Side-chain changes in a minibinder against bacterial GlcG

Target, GlcG protein: MTKIAPSTAKAPIAALTPLYGPPITFDEAALVADAARAEAERHGWPMVIAVTDSGGHLVLLCRLDQAQHGSVLVAQQKAKTAADFRRPTGAFESALADGGLHLRLLGMTNLTPLEGGLPILRDGRVIGAIGVSGMQSTQDAQVAAAGLAALGA

Starting binder, 89 residues: SPSEIEEETLSIRAPSVNGLLKFYGQYIWMMYGGATYEVDYDNKVAIATVEREDGSIIEFRMTLIDEEEDGDYAIYTFRLEERLVKEPQ

Predicted complex (target, then binder):
Amino acid sequence: MTKIAPSTAKAPIAALTPLYGPPITFDEAALVADAARAEAERHGWPMVIAVTDSGGHLVLLCRLDQAQHGSVLVAQQKAKTAADFRRPTGAFESALADGGLHLRLLGMTNLTPLEGGLPILRDGRVIGAIGVSGMQSTQDAQVAAAGLAALGA
Amino acid sequence: SPSEIEEETLSIRAPSVNGLLKFYGQYIWMMYGGATYEVDYDNKVAIATVEREDGSIIEFRMTLIDEEEDGDYAIYTFRLEERLVKEPQ
């Protein structure tokens, strides 16, 4: 019958984000970063990969050869956003695509609304985040997801 | 229409498929602020269902359709489906 809302993008319900847990260790961050690097290299994608703790502070950054210099900051911004808001950065990108009141997100200086940032979870709690930049947002997110898979997601 | 299907394929390198199936449900839950989620680890299918504010219900399904060994890792290929299973009210 009649569709009332578009199906292409949805705003997250903030009350249901996971809580913070004990922070990721360096060894865990290294496993995440290496798995993400391997996925990027499998496709020949020149990217920057950032892993932060649960406070959004950088633990490890991998800059693959030929990655655009702008991706060094953007990867970190995606990781920090995912840690700070305890959700994938794709949720903010989807909200902007919906328009309307969601356009207020453009006025916020404390988030990067670009897909490619994912929280890292252990036992359902945010222990850190990964951010990836260098290709299209969906490719960035794919590489981020491959990194998470190293910890058994 | 009562059912619309959007479909795509994703291949991803990982040490196990079960971690990816679990992650997919958590991902949908985080993206949409809640979901009914279940994983069939034997059949390698993850299913998440989201009810939207307008009463519509969307089913997200990730199904393993191929795997290729790569040492201690594998390249897993999934079919990703998004289906409107209830129209807005």

The site on GlcG included an alanine-rich helical face running from Gln142 to Ala150, a more polar helix bearing Ala38, Glu39 and Arg42, and a hydrophobic patch around Pro18, Pro88, Leu118 and Leu121. The binder met it mainly with its first strand, the following loop and its first helix. All structures and binding effects here were computed, and only experiments could confirm them. Each mutant was compared with the parent sequence, meaning the best design up to that point. Mutations always name binder residues.

Glu87→Val changed a loop residue with no stable contact to the target. Predicted binding was essentially unchanged, and the parent sequence stayed. The pose shifted, but valine found no lasting partner either, so this position appeared to matter little.

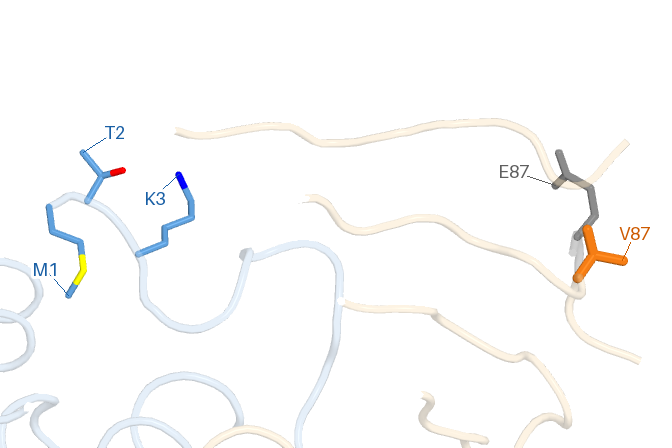
Glu87→Val with target Met1, Thr2 and Lys3, showing the old side chain in gray, the new in orange and target residues in blue. The close-ups each come from a single predicted structure, whose polar contacts are dashed; the discussion ignores those that don't recur across predictions.

Pro15→Phe replaced a loop proline that rested on target Ala149 and Ala150. The modelled interface deteriorated sharply, and the mutation was dropped. No reliable pose emerged. Alanines let a partner approach a helix closely, and a phenyl ring was probably too large for that space.

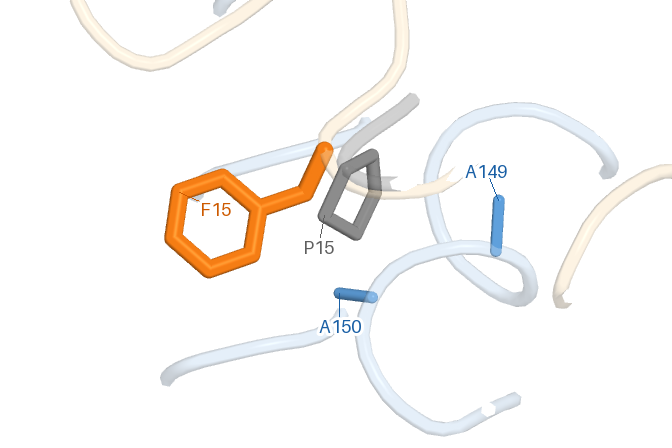
Pro15→Phe with target Ala149 and Ala150.

Arg52→Tyr/Glu82→Asp altered two strand residues. Arg52 had hydrogen-bonded to the backbone of target Pro6 and touched Ser7, while Glu82 had no steady partner. Predicted binding stayed about level, and neither mutation was kept. In a shifted pose, Tyr52 lay against target Lys10, Ala11 and Pro12, and Asp82 reached Ile4. Gains and losses along the target's N-terminal stretch may have cancelled out.

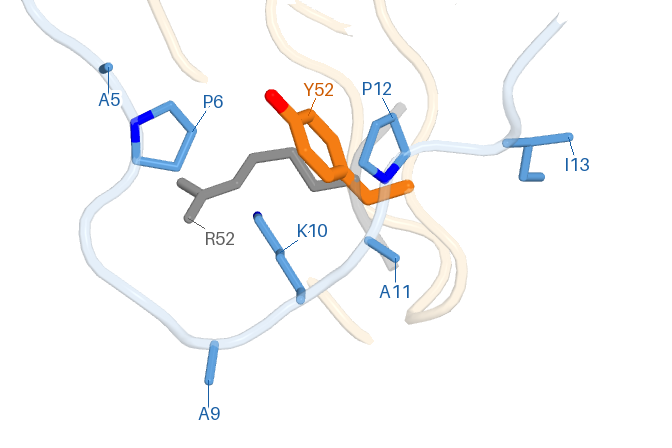
Arg52→Tyr with target Pro6, Lys10, Ala11 and Pro12.

Phe23→Leu/Tyr32→Arg changed the helix, where Phe23 packed against target Leu118 and Leu148, and Tyr32 grazed Lys10 and Pro12. By the model, this mutant was less likely to bind, and it was discarded. Leu23 reached only Leu148, Arg32 made no steady contact, and binder Leu20 left target Ala149. Leucine may have been too short to bridge the target's leucines, although either mutation could have been responsible.

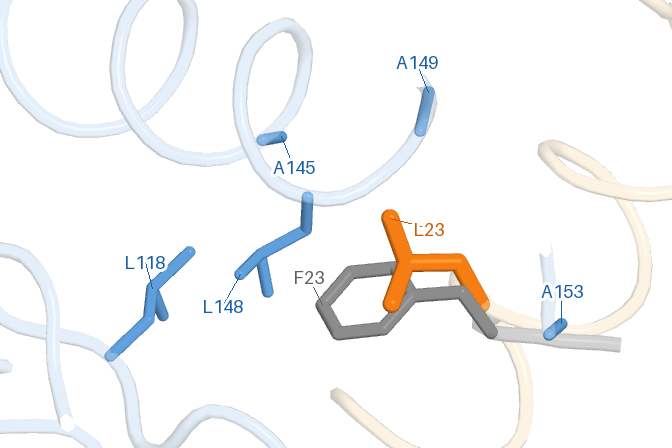
Phe23→Leu with target Leu118 and Leu148.

Ile12→Gln replaced a first-strand residue lying on target Ala145 and Ala146. Predicted binding was reduced, so isoleucine stayed. Glutamine touched the same alanines, but the pose moved, separating binder Leu20 from target Ala149 and binder Phe23 from target Leu118. Methyl groups offer an amide no hydrogen bonds, which likely made it a poorer partner.

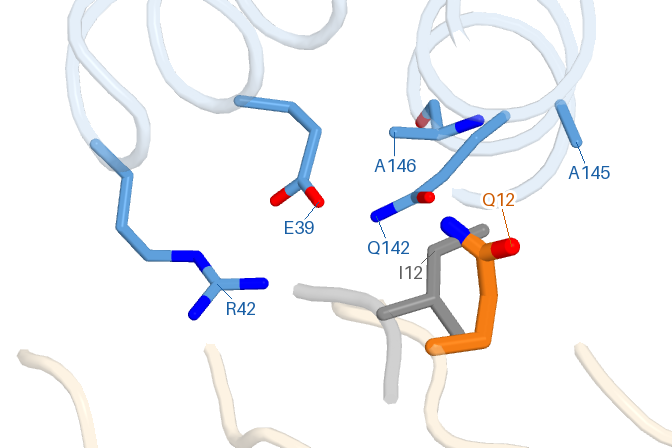
Ile12→Gln with target Ala145 and Ala146.

Pro15→Val returned to the loop proline on target Ala149 and Ala150. The modelled interface improved, and this mutant became the parent sequence. Valine touched only Ala150, but as the pose shifted, binder Ile12 gained target Glu39 and Gln142, and binder Arg13 hydrogen-bonded to the backbone of target Ala38. Binder Trp29 lost target Leu16 and Thr17. Valine, far smaller than phenylalanine and less constrained than proline, may have let the adjoining strand settle.

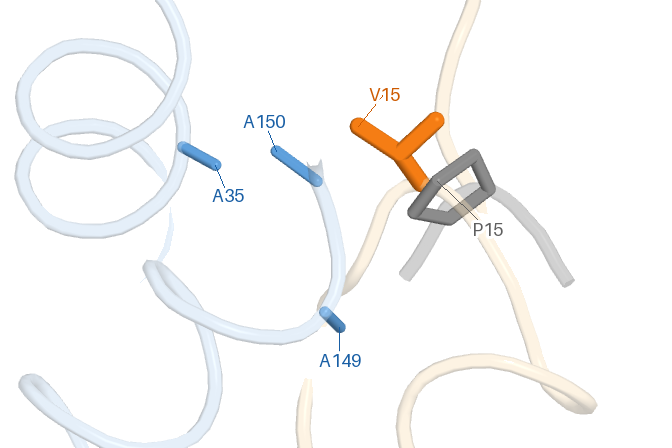
Pro15→Val with target Ala35, Ala149 and Ala150.

Met31→Gln changed a helix residue that covered target Pro88, Gly90 and Ala91. The model judged the mutant much less likely to bind, and it was set aside. Glutamine hydrogen-bonded to the backbone of Ala91 but left Pro88 and Gly90. Since the side chains are similar in length, the lost nonpolar packing apparently outweighed the new bond.

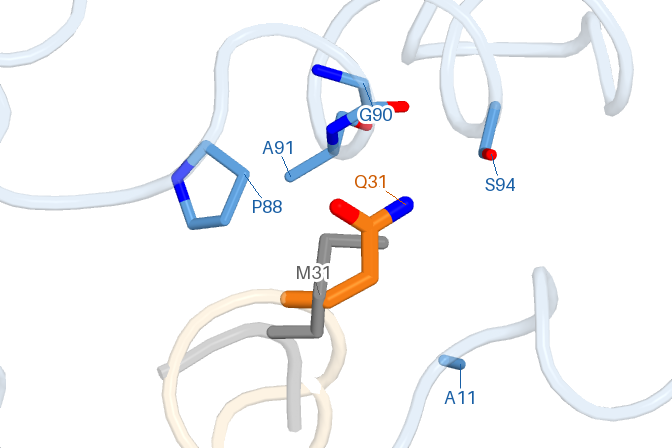
Met31→Gln with target Pro88, Gly90 and Ala91.

Trp29→Ile/Tyr73→His exchanged two aromatic residues. Trp29, in the helix, rested on target Pro18, while Tyr73, in the fifth strand, hydrogen-bonded to target Asp34 and packed against Ala35 and Ala38. Predicted binding fell steeply, and both mutations were dropped. The model could not place the binder with confidence. Smaller side chains may have loosened both edges of the interface, but their effects could not be separated.

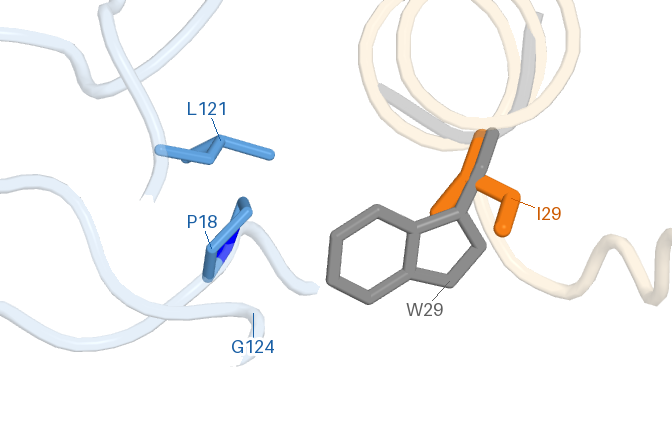
Trp29→Ile with target Pro18, Leu121 and Gly124.

Lys22→Tyr replaced a helix lysine that only brushed target Gly152. The modelled interface deteriorated greatly, so lysine remained. Tyrosine packed against target Ala153, and binder Trp29 regained target Thr17, so the contacts did not explain the decline. Lysine's charge may have suited the target's nearby C-terminus.

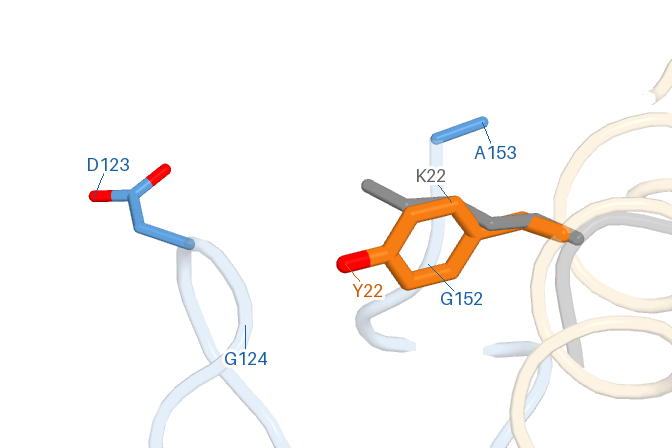
Lys22→Tyr with target Gly152 and Ala153.

Tyr24→Leu/Tyr73→Leu altered a helix tyrosine with no stable target contact and the strand tyrosine that met target Asp34, Ala35 and Ala38. This mutant was far less likely to bind, by the model, and was not kept. It had no dependable pose. Both mutants lacking Tyr73 thus fared badly, suggesting a role for its ring, though Tyr24 might also have supported the binder's fold.

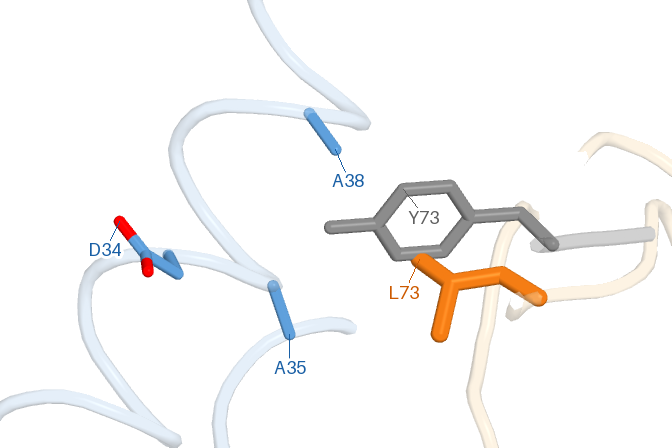
Tyr73→Leu with target Asp34, Ala35 and Ala38.

Arg13→Tyr/Gly19→Ala changed the first strand and the helix. Arg13 hydrogen-bonded to the backbone of target Ala38, used its own backbone to bond with Glu39, and lay against the similarly charged Arg42. Gly19 barely reached target Ala149, Gly152 and Ala153. Predicted binding was improved, making this the new parent sequence. Tyr13 kept the bond to Glu39 and packed against Ala38, Glu39 and Arg42, while Ala19 settled on Ala149 and Gly152. Binder Tyr73 lost its bond to target Asp34, which therefore seemed dispensable. Relief of charge repulsion and a well-placed, helix-favoring methyl group could each have helped.

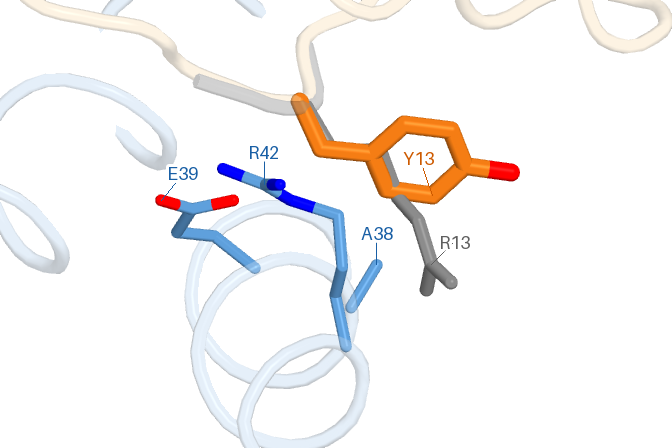
Arg13→Tyr with target Ala38, Glu39 and Arg42.

Ala19→Trp enlarged the alanine now sitting on target Ala149 and Gly152. The modelled interface deteriorated severely, and alanine was retained. Tryptophan added target Leu148, but binder Lys22 lost target Ala153. The bulky ring probably disturbed a close approach between helices, despite touching more of the target.

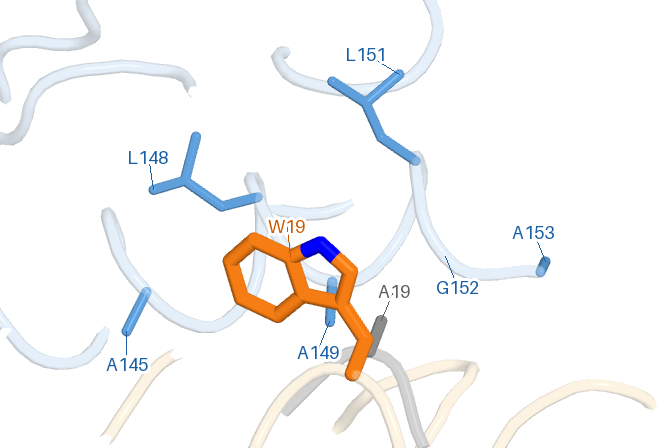
Ala19→Trp with target Leu148, Ala149 and Gly152.

Tyr13→Gln/Glu53→Leu replaced the tyrosine spanning target Ala38, Glu39 and Arg42, along with a loop glutamate that had no steady contact. Predicted binding was greatly reduced, and the parent sequence stood. Gln13 kept the backbone bond to Glu39 but packed only against Arg42, while Leu53 found no partner. Removing positive charge at position 13 may not be enough without the ring's broad surface, although Leu53 could share the blame.

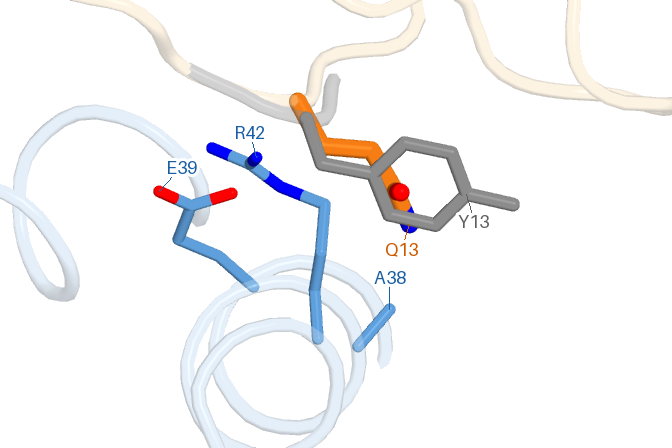
Tyr13→Gln with target Ala38, Glu39 and Arg42.

Asn18→Asp put a charge on a helix residue that just skimmed target Ala153. The model found binding about equally likely, and asparagine stayed. Aspartate made the same faint contact, consistent with a peripheral position that tolerated a similar shape.

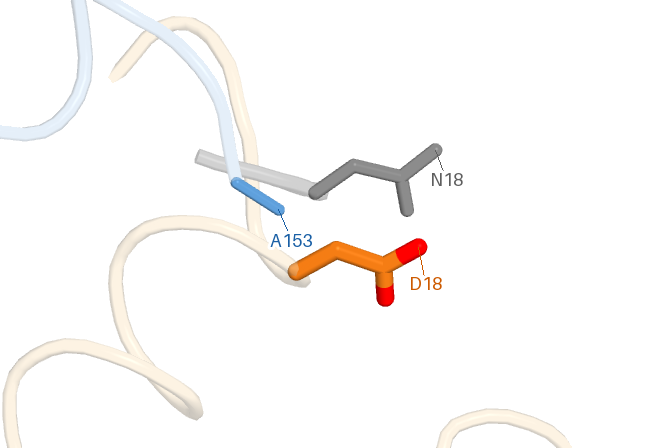
Asn18→Asp with target Ala153.

Ala19→Ser added a hydroxyl to the side chain facing target Ala149 and Gly152. Predicted binding was reduced, and the mutation was discarded. Serine hydrogen-bonded to the backbones of target Ala149 and Ala153 but no longer packed on Gly152. Those bonds may not have repaid the cost of taking a hydroxyl out of water, and serine also favors helices less than alanine does.

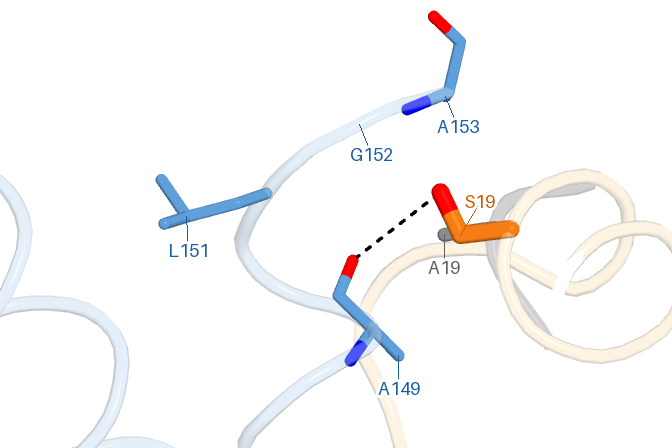
Ala19→Ser with target Ala149, Gly152 and Ala153.

Met30→Leu/Glu53→Arg changed a helix methionine that touched target Pro18, Arg87, Pro88, Pro119 and Leu121, plus the loop glutamate with no stable partner. The modelled interface deteriorated, and neither mutation was carried forward. Leu30 held only Pro18 and Pro88, while Arg53 made no steady contact. Branched leucine probably lacked methionine's flexible reach, though the charge reversal was not tested alone.

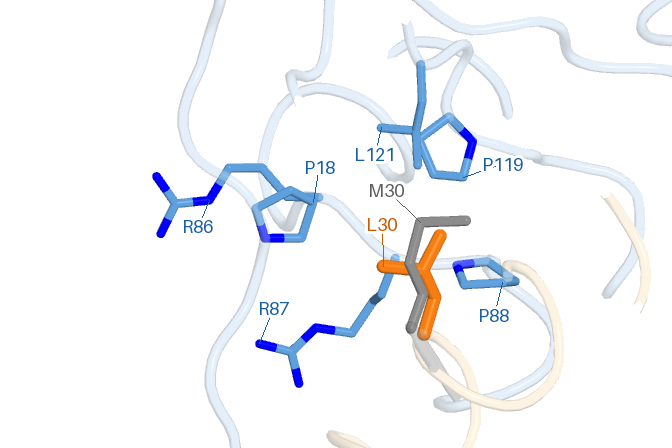
Met30→Leu with target Pro18, Arg87, Pro88, Pro119 and Leu121.

Leu20→Phe/Gly33→Asn enlarged a helix leucine lying on target Ala149 and a loop glycine that grazed target Ala15 and Leu16. Binding became much less likely, by the model, and the pair was dropped. No trustworthy pose was found. Crowding at the alanine face or loss of glycine's backbone freedom could each have caused this.

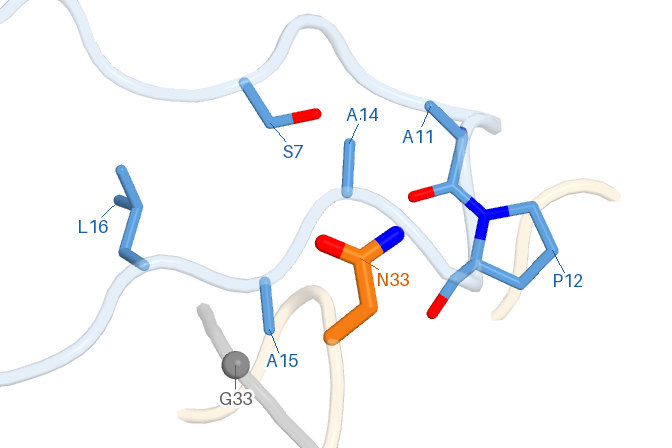
Gly33→Asn, overlaid on the parent's pose, with target Ala15 and Leu16.

Asn18→Ile/Trp29→Met altered the helix residue skimming target Ala153 and the tryptophan resting on target Pro18. Predicted binding was reduced, leaving the parent sequence in place. Ile18 remained marginal, and Met29 only brushed target Leu16 and Pro18. Aromatic rings stack well on proline, so losing tryptophan was a plausible cause, though not an isolated one.

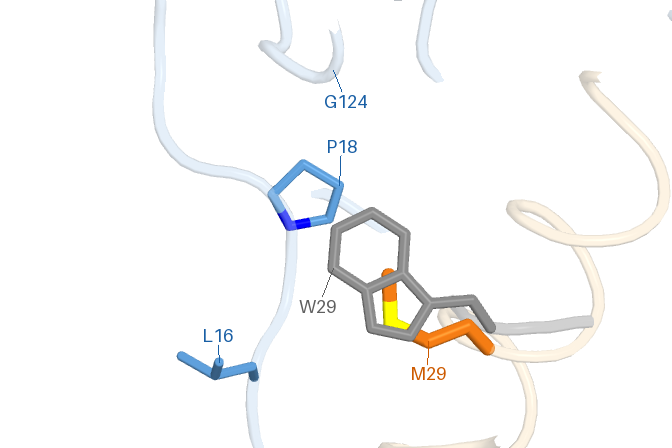
Trp29→Met with target Leu16 and Pro18.

The best design overall carried Arg13→Tyr/Pro15→Val/Gly19→Ala. It had a confidently modelled interface and far better predicted binding than the starting binder.

Final binder: SPSEIEEETLSIYAVSVNALLKFYGQYIWMMYGGATYEVDYDNKVAIATVEREDGSIIEFRMTLIDEEEDGDYAIYTFRLEERLVKEPQ

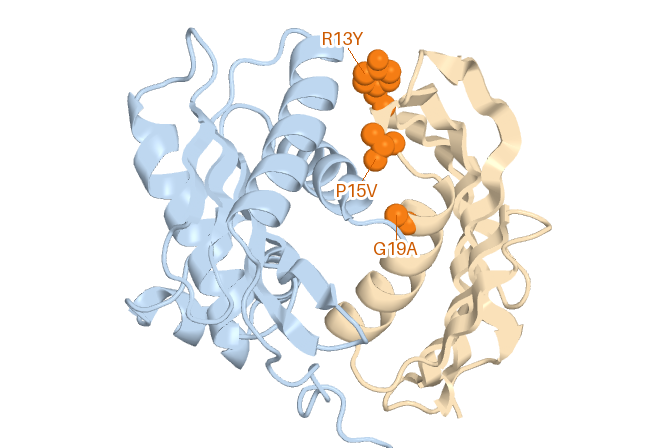
The final complex, with the target in pale blue, the binder in pale orange and side chains that differ from the start as orange spheres.

Against GlcG's alanine-rich helix, the predictions favored compact nonpolar side chains on the binder: Ile12, Val15, Ala19 and, less certainly, Leu20. Against the target's hydrophobic patch, they favored Met31 and, on the evidence of paired mutations, long or aromatic residues at Phe23, Trp29 and Met30. Beside target Ala38, Glu39 and Arg42, they favored designs with tyrosines at binder positions 13 and 73. Backbone hydrogen bonds from binder Ser11 and Tyr13 also held the first strand against the target in the final model.

The predictions argued against large rings at binder positions 15, 19 and 22, and against polar replacements at 12, 19 and 31, even where these added hydrogen bonds. Overall, they favored nonpolar packing closely matched to the space available.